# Mutations at the interface of a minibinder and a Nostoc DUF4440 protein

The target was a DUF4440 domain-containing protein from Nostoc.

Target sequence: MEITLIEQLEERLRQAMLKNDVSTLEELIANDLVFTTHTGELIDKQTDLEAHRSPIQKLVLLQAQQQRVQLYGNTAVVTVKMEVAGTLEGKAFAGIYRYTRVWASQPQENWQVVAGHVSEVL

Starting minibinder sequence: SAEERAAEAYELAVELMREFLKLPEEDARRVIPGPLTPLGLAKSALRAAERSPFLNEEVRELAREVRRKIAEVERNR

Structure prediction before any mutation:
Amino acid sequence: MEITLIEQLEERLRQAMLKNDVSTLEELIANDLVFTTHTGELIDKQTDLEAHRSPIQKLVLLQAQQQRVQLYGNTAVVTVKMEVAGTLEGKAFAGIYRYTRVWASQPQENWQVVAGHVSEVL
Amino acid sequence: SAEERAAEAYELAVELMREFLKLPEEDARRVIPGPLTPLGLAKSALRAAERSPFLNEEVRELAREVRRKIAEVERNR
């Protein structure tokens, strides 16, 4: 069913982020992506992909909790609380974040992330 | 133990604060996987360190330096 499909796509996205699998990220992310970071930067698909090409900046933990999928025709809104850990210049960081992602069904029934936002959970 | 985990979290926050001070100002908003930014990570680390029972005077001085750099980064776009 469509909710199950979106849940599977969210899991594919999560694994691709952890593994810096740029090929899969390219498939799952729309070319016109608009994403807002936790400090308010508005970024596009190429900026997000380029971050994952770094050999020293990586995520080492993404653990999803409280994932919710809402369907609105050809769009799905996902919210998920995420335990995140990674590295910045080789130094560890960890935090709790909440993501909102919008998936849209493209021509040929291809679902892609078209928008997103991440905020720190304090 | 819970105390050991809290000490490790504090040490990580302090190390991240030091790394942020080394980072060139133009890189503070550079996007890293997440997508997140060093600026946001520094703010989180600062909060964690200042709330820690392990906070000492050396780290208080470090925190003042980090706070000054955050203010400068946010002033300069």

All structures and binding outcomes described here were computed rather than measured.

## The binding loop and the first helix

The first variant carried p.Leu36Ala, which shortened a leucine in the binder's loop that lay against target His38, Phe93, Tyr97 and Val118. Modelled with the target, it was seemingly a far weaker binder than the starting design, which remained the reference, meaning the best design so far. No reliable bound arrangement emerged, suggesting that the leucine anchored the loop on a largely aromatic surface that alanine was too small to cover.

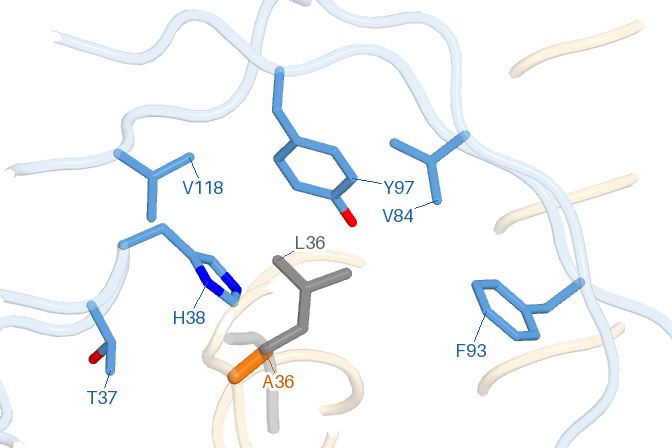
The p.Leu36Ala site, with the old side chain in gray, the new one in orange and target residues, including His38, Phe93, Tyr97 and Val118, in blue. Throughout, dashed lines are the polar contacts of just the one model drawn; a bond that most other predictions lack is treated as absent in the text.

In the binder's first helix, p.Glu19Leu replaced a glutamate that touched target Lys91 and the similarly charged Glu89. Relative to the reference, predicted affinity was raised, and the mutation was carried forward. Leu19 kept both neighbors and reached target Leu88, which binder Leu16 ceased to touch. Added nonpolar contact and relief of charge repulsion probably both contributed.

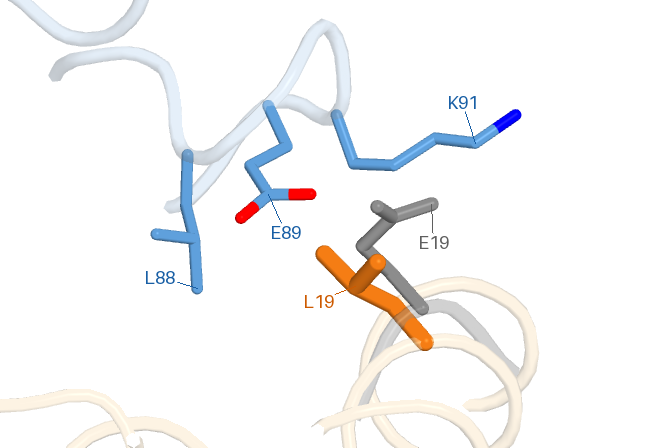
The p.Glu19Leu mutation beside target Leu88, Glu89 and Lys91.

The mutation p.Pro35Gly removed a loop proline that rested on target Phe35, Thr37 and Ile43. Its computed effect on binding was favorable, and this variant became the reference. Gly35 exchanged those contacts for a backbone-to-backbone hydrogen bond with target His38. Binder Val31 gained contact with target Ala51 and a backbone hydrogen bond to Gln57, although binder Ile32, Leu36 and Leu41 lost some packing. The flexibility of glycine may have let the main chain settle into a better geometry for hydrogen bonding.

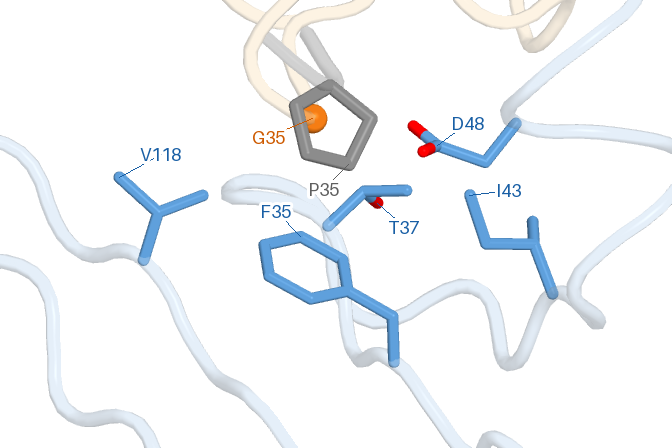
The p.Pro35Gly mutation near target Phe35, Thr37 and Ile43.

With p.Leu19Trp, a larger side chain replaced the leucine lying against target Leu88, Glu89 and Lys91. The modelled variant seemed to bind about as well as the reference and was not retained. Tryptophan kept these partners and hydrogen-bonded to Glu89, but binder Leu16 parted from target Phe93, and binder Pro38 from target Leu88. The gains and losses may have cancelled.

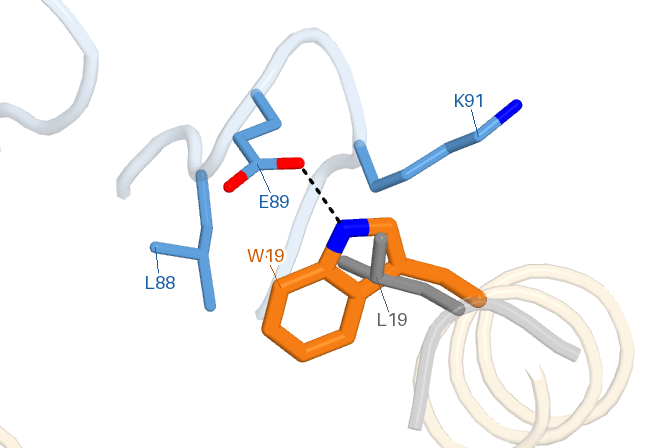
The p.Leu19Trp mutation with target Leu88, Glu89 and Lys91.

## The loop and its junction with the second helix

The loop mutations p.Val31Arg and p.Thr37Ser were made together. The valine had touched target Ile43, Thr47 and Ala51, while the threonine had met target Thr37 and hydrogen-bonded to His38 and Thr39. Predicted affinity fell far below that of the reference, and neither was kept. Arg31 formed a salt bridge with target Glu41 but left Thr47 and Ala51, and Ser37 held only the backbone bond to target His38. The salt bridge apparently could not offset the lost contacts, though each mutation's share of the decline was unresolved.

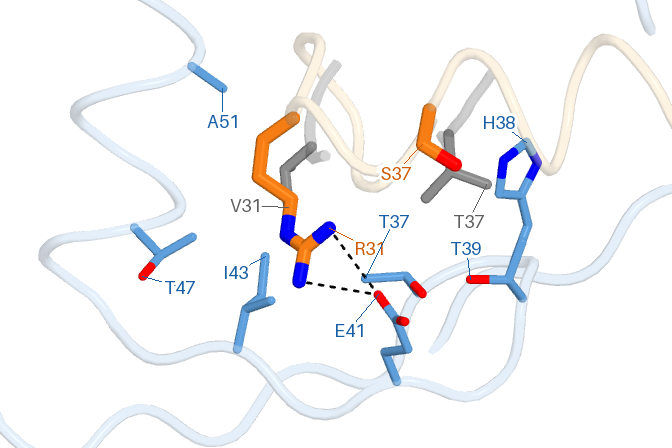
The p.Val31Arg and p.Thr37Ser mutations among target Thr37, His38, Thr39, Glu41 and Ile43.

In the binder's second helix, p.Leu41Val shortened a side chain that touched target Phe93. The predicted effect on binding was neutral, and the reference stood. Val41 contacted both Leu88 and Phe93 of the target, while the loop's contacts shifted and binder Val31 lost its bond to target Gln57. Either aliphatic residue appeared adequate beside this nonpolar patch.

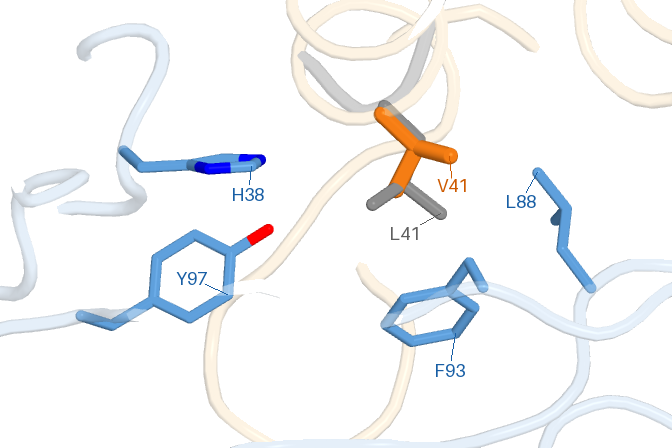
The p.Leu41Val mutation near target His38, Leu88, Phe93 and Tyr97.

The mutation p.Gly34Tyr added an aromatic ring where the loop had engaged target Tyr99 through a backbone hydrogen bond. In the modelled complex the variant was seemingly a weaker binder, so glycine stayed. Tyr34 preserved the bond and lay against target Met17, Leu59, Leu62, Met82, Val84 and Tyr99. These added contacts did not explain the decline, although the loop may have required a conformation more accessible to glycine.

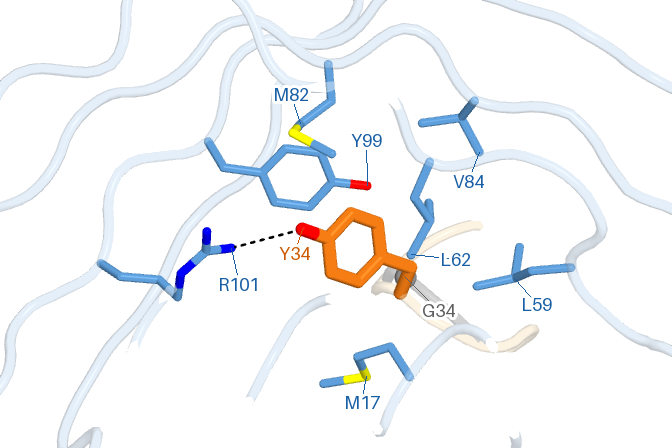
The p.Gly34Tyr mutation among target Met17, Leu59, Leu62, Met82, Val84 and Tyr99.

## The target surfaces around Leu88 and Ile43

The reversion p.Leu19Glu restored the original glutamate in place of the leucine touching target Leu88, Glu89 and Lys91. Expected affinity was lowered relative to the reference, and leucine was retained. Glu19 lost Leu88 and again sat near the negative charge of Glu89, supporting the inference that this surface suited a nonpolar partner.

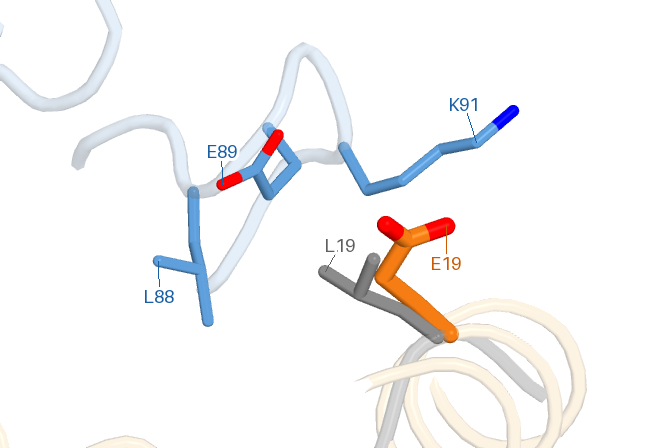
The p.Leu19Glu mutation facing target Leu88, Glu89 and Lys91.

The same reversion, p.Leu19Glu, was then paired with p.Val31Ile, which enlarged the valine resting on target Ile43, Thr47 and Ala51. The prediction for binding was unfavorable, and the pair was set aside. Ile31 reproduced the valine's contacts, whereas Glu19 touched only target Lys91. Since the glutamate had been detrimental alone, it could account for the result, leaving the effect of isoleucine uncertain.

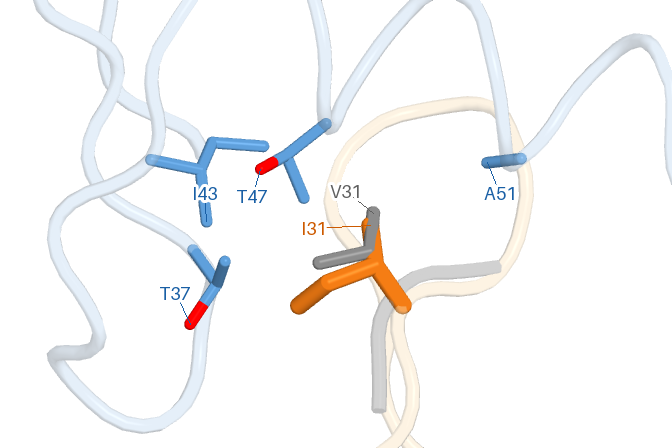
The p.Val31Ile mutation with target Thr37, Ile43, Thr47 and Ala51.

On its own, p.Val31Lys placed a charge where valine had met target Ile43, Thr47 and Ala51. The variant appeared in the model to bind more weakly and was not adopted. Lys31 kept the backbone bond to target Gln57 and the contacts with Ile43 and Thr47, but traded Ala51 for target Thr37. A long, charged side chain probably suited this mostly nonpolar patch less well, as the earlier arginine variant had also suggested.

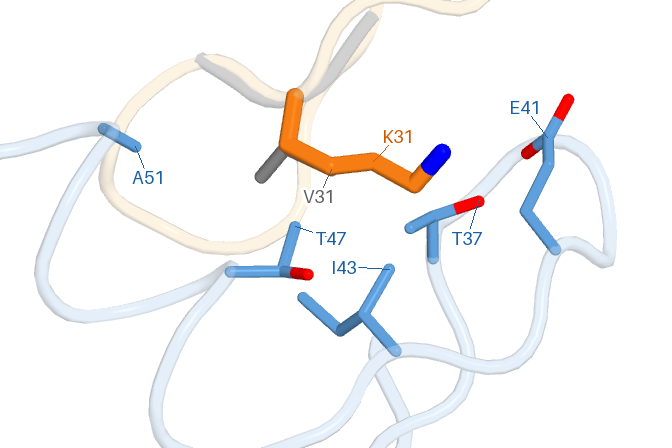
The p.Val31Lys mutation near target Thr37, Glu41, Ile43, Thr47 and Ala51.

In the first helix, p.Leu16Lys replaced a binder leucine that leaned on target Phe93. Predicted affinity was reduced, leaving the reference unchanged. The lysine still reached Phe93, but binder Leu19 lost contact with target Glu89, and binder Ile32 with target Leu88. A positive charge here, near target Lys91, may have unsettled the surrounding packing.

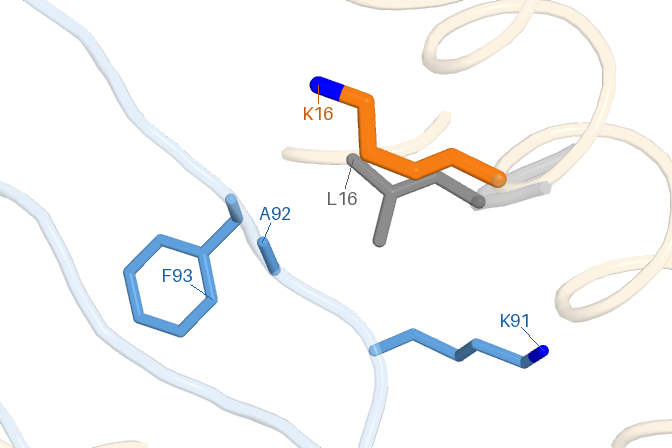
The p.Leu16Lys mutation beside target Lys91, Ala92 and Phe93.

## Contacts with target His38, Thr39 and Lys91

The mutations p.Gly35Gln and p.Thr37Leu jointly altered loop residues whose backbones hydrogen-bonded to target His38; the threonine had also touched target Thr37 and bonded to Thr39. Their computed effect on binding was strongly unfavorable, and both were discarded. The binder could not be placed on the target with confidence. Reduced backbone freedom, loss of the threonine hydroxyl, or both could have been responsible.

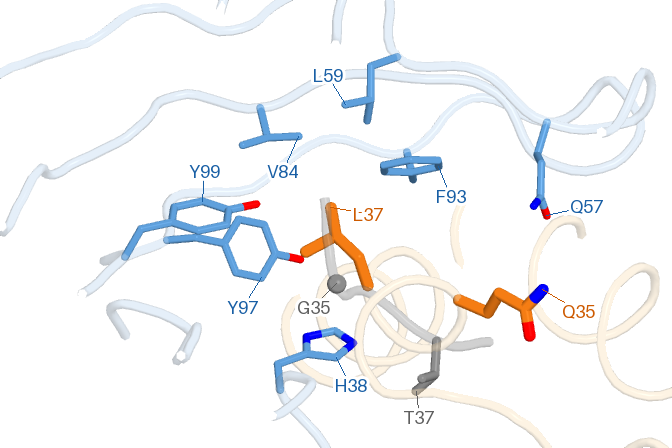
The p.Gly35Gln and p.Thr37Leu variant laid onto the reference pose, with target residues including His38, Phe93, Tyr97 and Tyr99.

The mutation p.Glu15Asn removed a charge in the first helix that formed a salt bridge with target Lys91. Modelled in complex, the variant was seemingly little different as a binder, and the reference was kept. Asn15 only grazed Lys91, implying that the bridge had contributed little, as is common where water competes for charged groups.

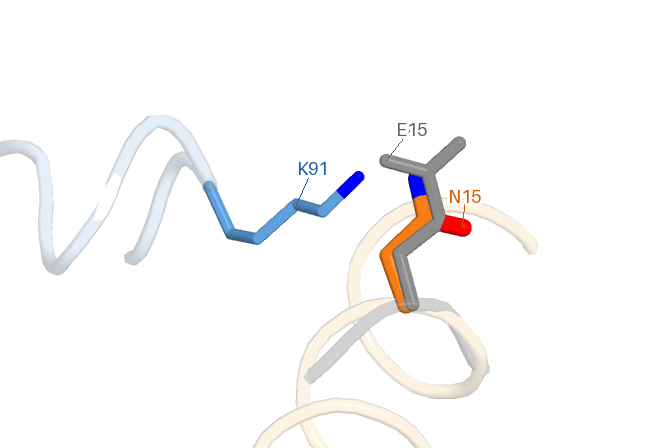
The p.Glu15Asn mutation opposite target Lys91.

Another variant combined p.Leu19Glu, at the leucine beside target Leu88, Glu89 and Lys91, with p.Thr37Ser, at the threonine engaging target Thr37, His38 and Thr39. Its predicted affinity was lower than that of the reference, and it was dropped. Glu19 touched only Lys91, and Ser37 retained only its backbone bond to His38. Threonine's methyl group may have supplied packing and oriented its hydroxyl, but serine was never tested alone, and the glutamate could have explained the decline.

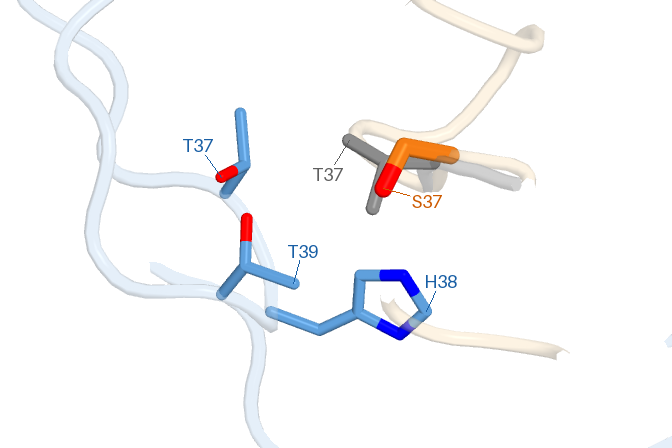
The p.Thr37Ser mutation alongside target Thr37, His38 and Thr39.

The pair p.Leu36Ser and p.Gly40Gln changed the loop leucine lying on target His38, Phe93 and Tyr97, and a second-helix glycine that scarcely reached target His38 and Thr39. The binding prediction was highly unfavorable, and neither mutation was carried forward. As with alanine at binder position 36, no dependable complex was obtained. Loss of the leucine was probably sufficient, so little could be concluded about Gln40.

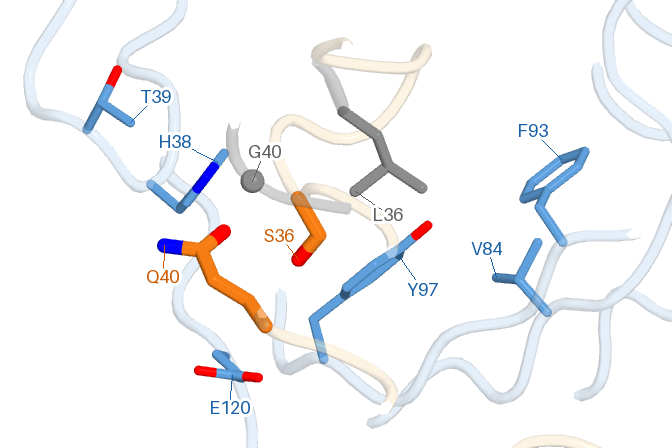
The p.Leu36Ser and p.Gly40Gln mutations with target His38, Thr39, Phe93 and Tyr97.

## The target surfaces around Phe93 and Gln57

The mutation p.Leu12Asp, at a first-helix leucine in marginal contact with target Ala92, was accompanied by p.Ile32Val, at a loop isoleucine touching target Leu88 and Phe93. The modelled variant was seemingly a stronger binder and became the reference. Asp12 rested against Ala92, Val32 kept only Phe93, and binder Leu16 no longer reached that ring. These contacts offered no clear explanation, and neither mutation could be credited separately.

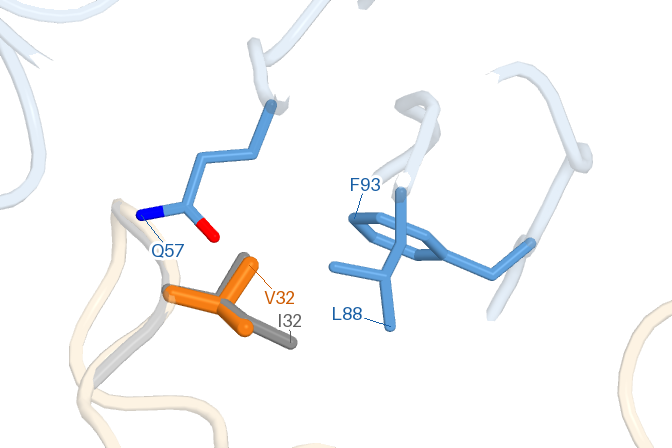
The p.Ile32Val mutation near target Gln57, Leu88 and Phe93.

With p.Pro33Tyr, an aromatic residue replaced the loop proline nestled among target Ala51, His52, Gln57 and Leu59. Relative to the new reference, predicted affinity was lowered, and proline was retained. Tyr33 hydrogen-bonded to target Asn20 but lost Ala51. The backbone bond to target Gln57 passed from binder Val31 to Val32, and binder Arg30 lost its salt bridge with target Glu89. The bulkier residue probably displaced a stretch of loop that proline had helped to shape.

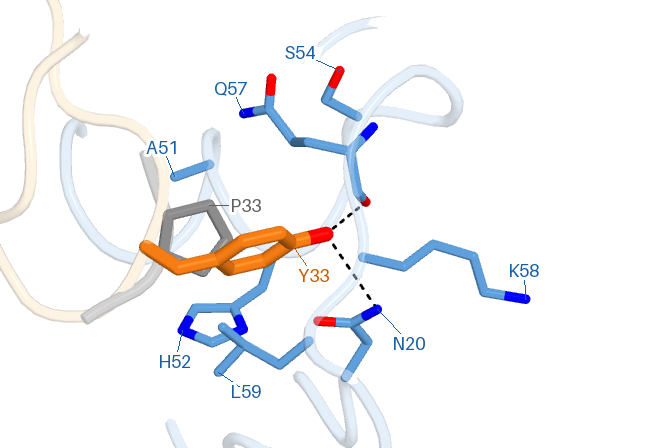
The p.Pro33Tyr mutation among target Asn20, Ala51, His52, Gln57 and Leu59.

## The interface as a whole

The best design carried p.Leu12Asp, p.Glu19Leu, p.Ile32Val and p.Pro35Gly. It was predicted to bind far better than the starting design, with a confidently modelled interface.

Final sequence: SAEERAAEAYEDAVELMRLFLKLPEEDARRVVPGGLTPLGLAKSALRAAERSPFLNEEVRELAREVRRKIAEVERNR

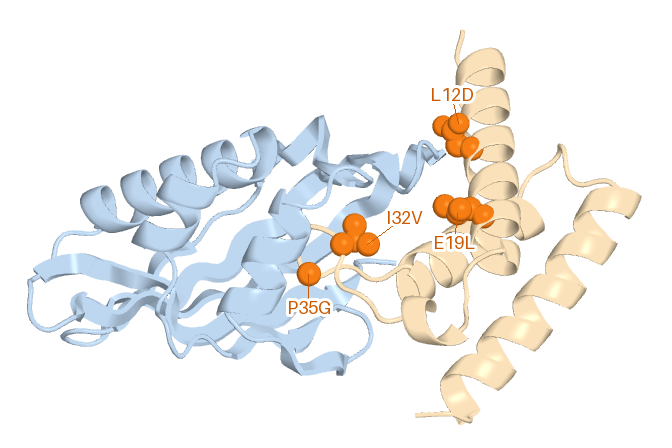
The final complex, with the target in pale blue, the binder in pale orange and the side chains that differ from the start as orange spheres.

The predictions favored a binder anchored by its loop, with Leu36 against target His38, Phe93 and Tyr97. They preferred glycine at binder positions 34 and 35, where the backbone bonded to target Tyr99 and His38, and compact, nonpolar Val31 and Pro33 near target Ala51. Binder Thr37 appeared worth preserving for its hydrogen bond to target Thr39, although it was changed only in combination. Binder Asp12 and Val32 were likewise supported only as a pair.

Outside the loop, the predictions favored leucine or tryptophan at binder position 19, beside target Leu88, and accepted leucine or valine at position 41, while the salt bridge from position 15 seemed dispensable. They argued against small replacements for binder Leu36, tyrosine at position 33 or 34, lysine at 16 or 31, and glutamate at 19, even where the substitution brought new contacts.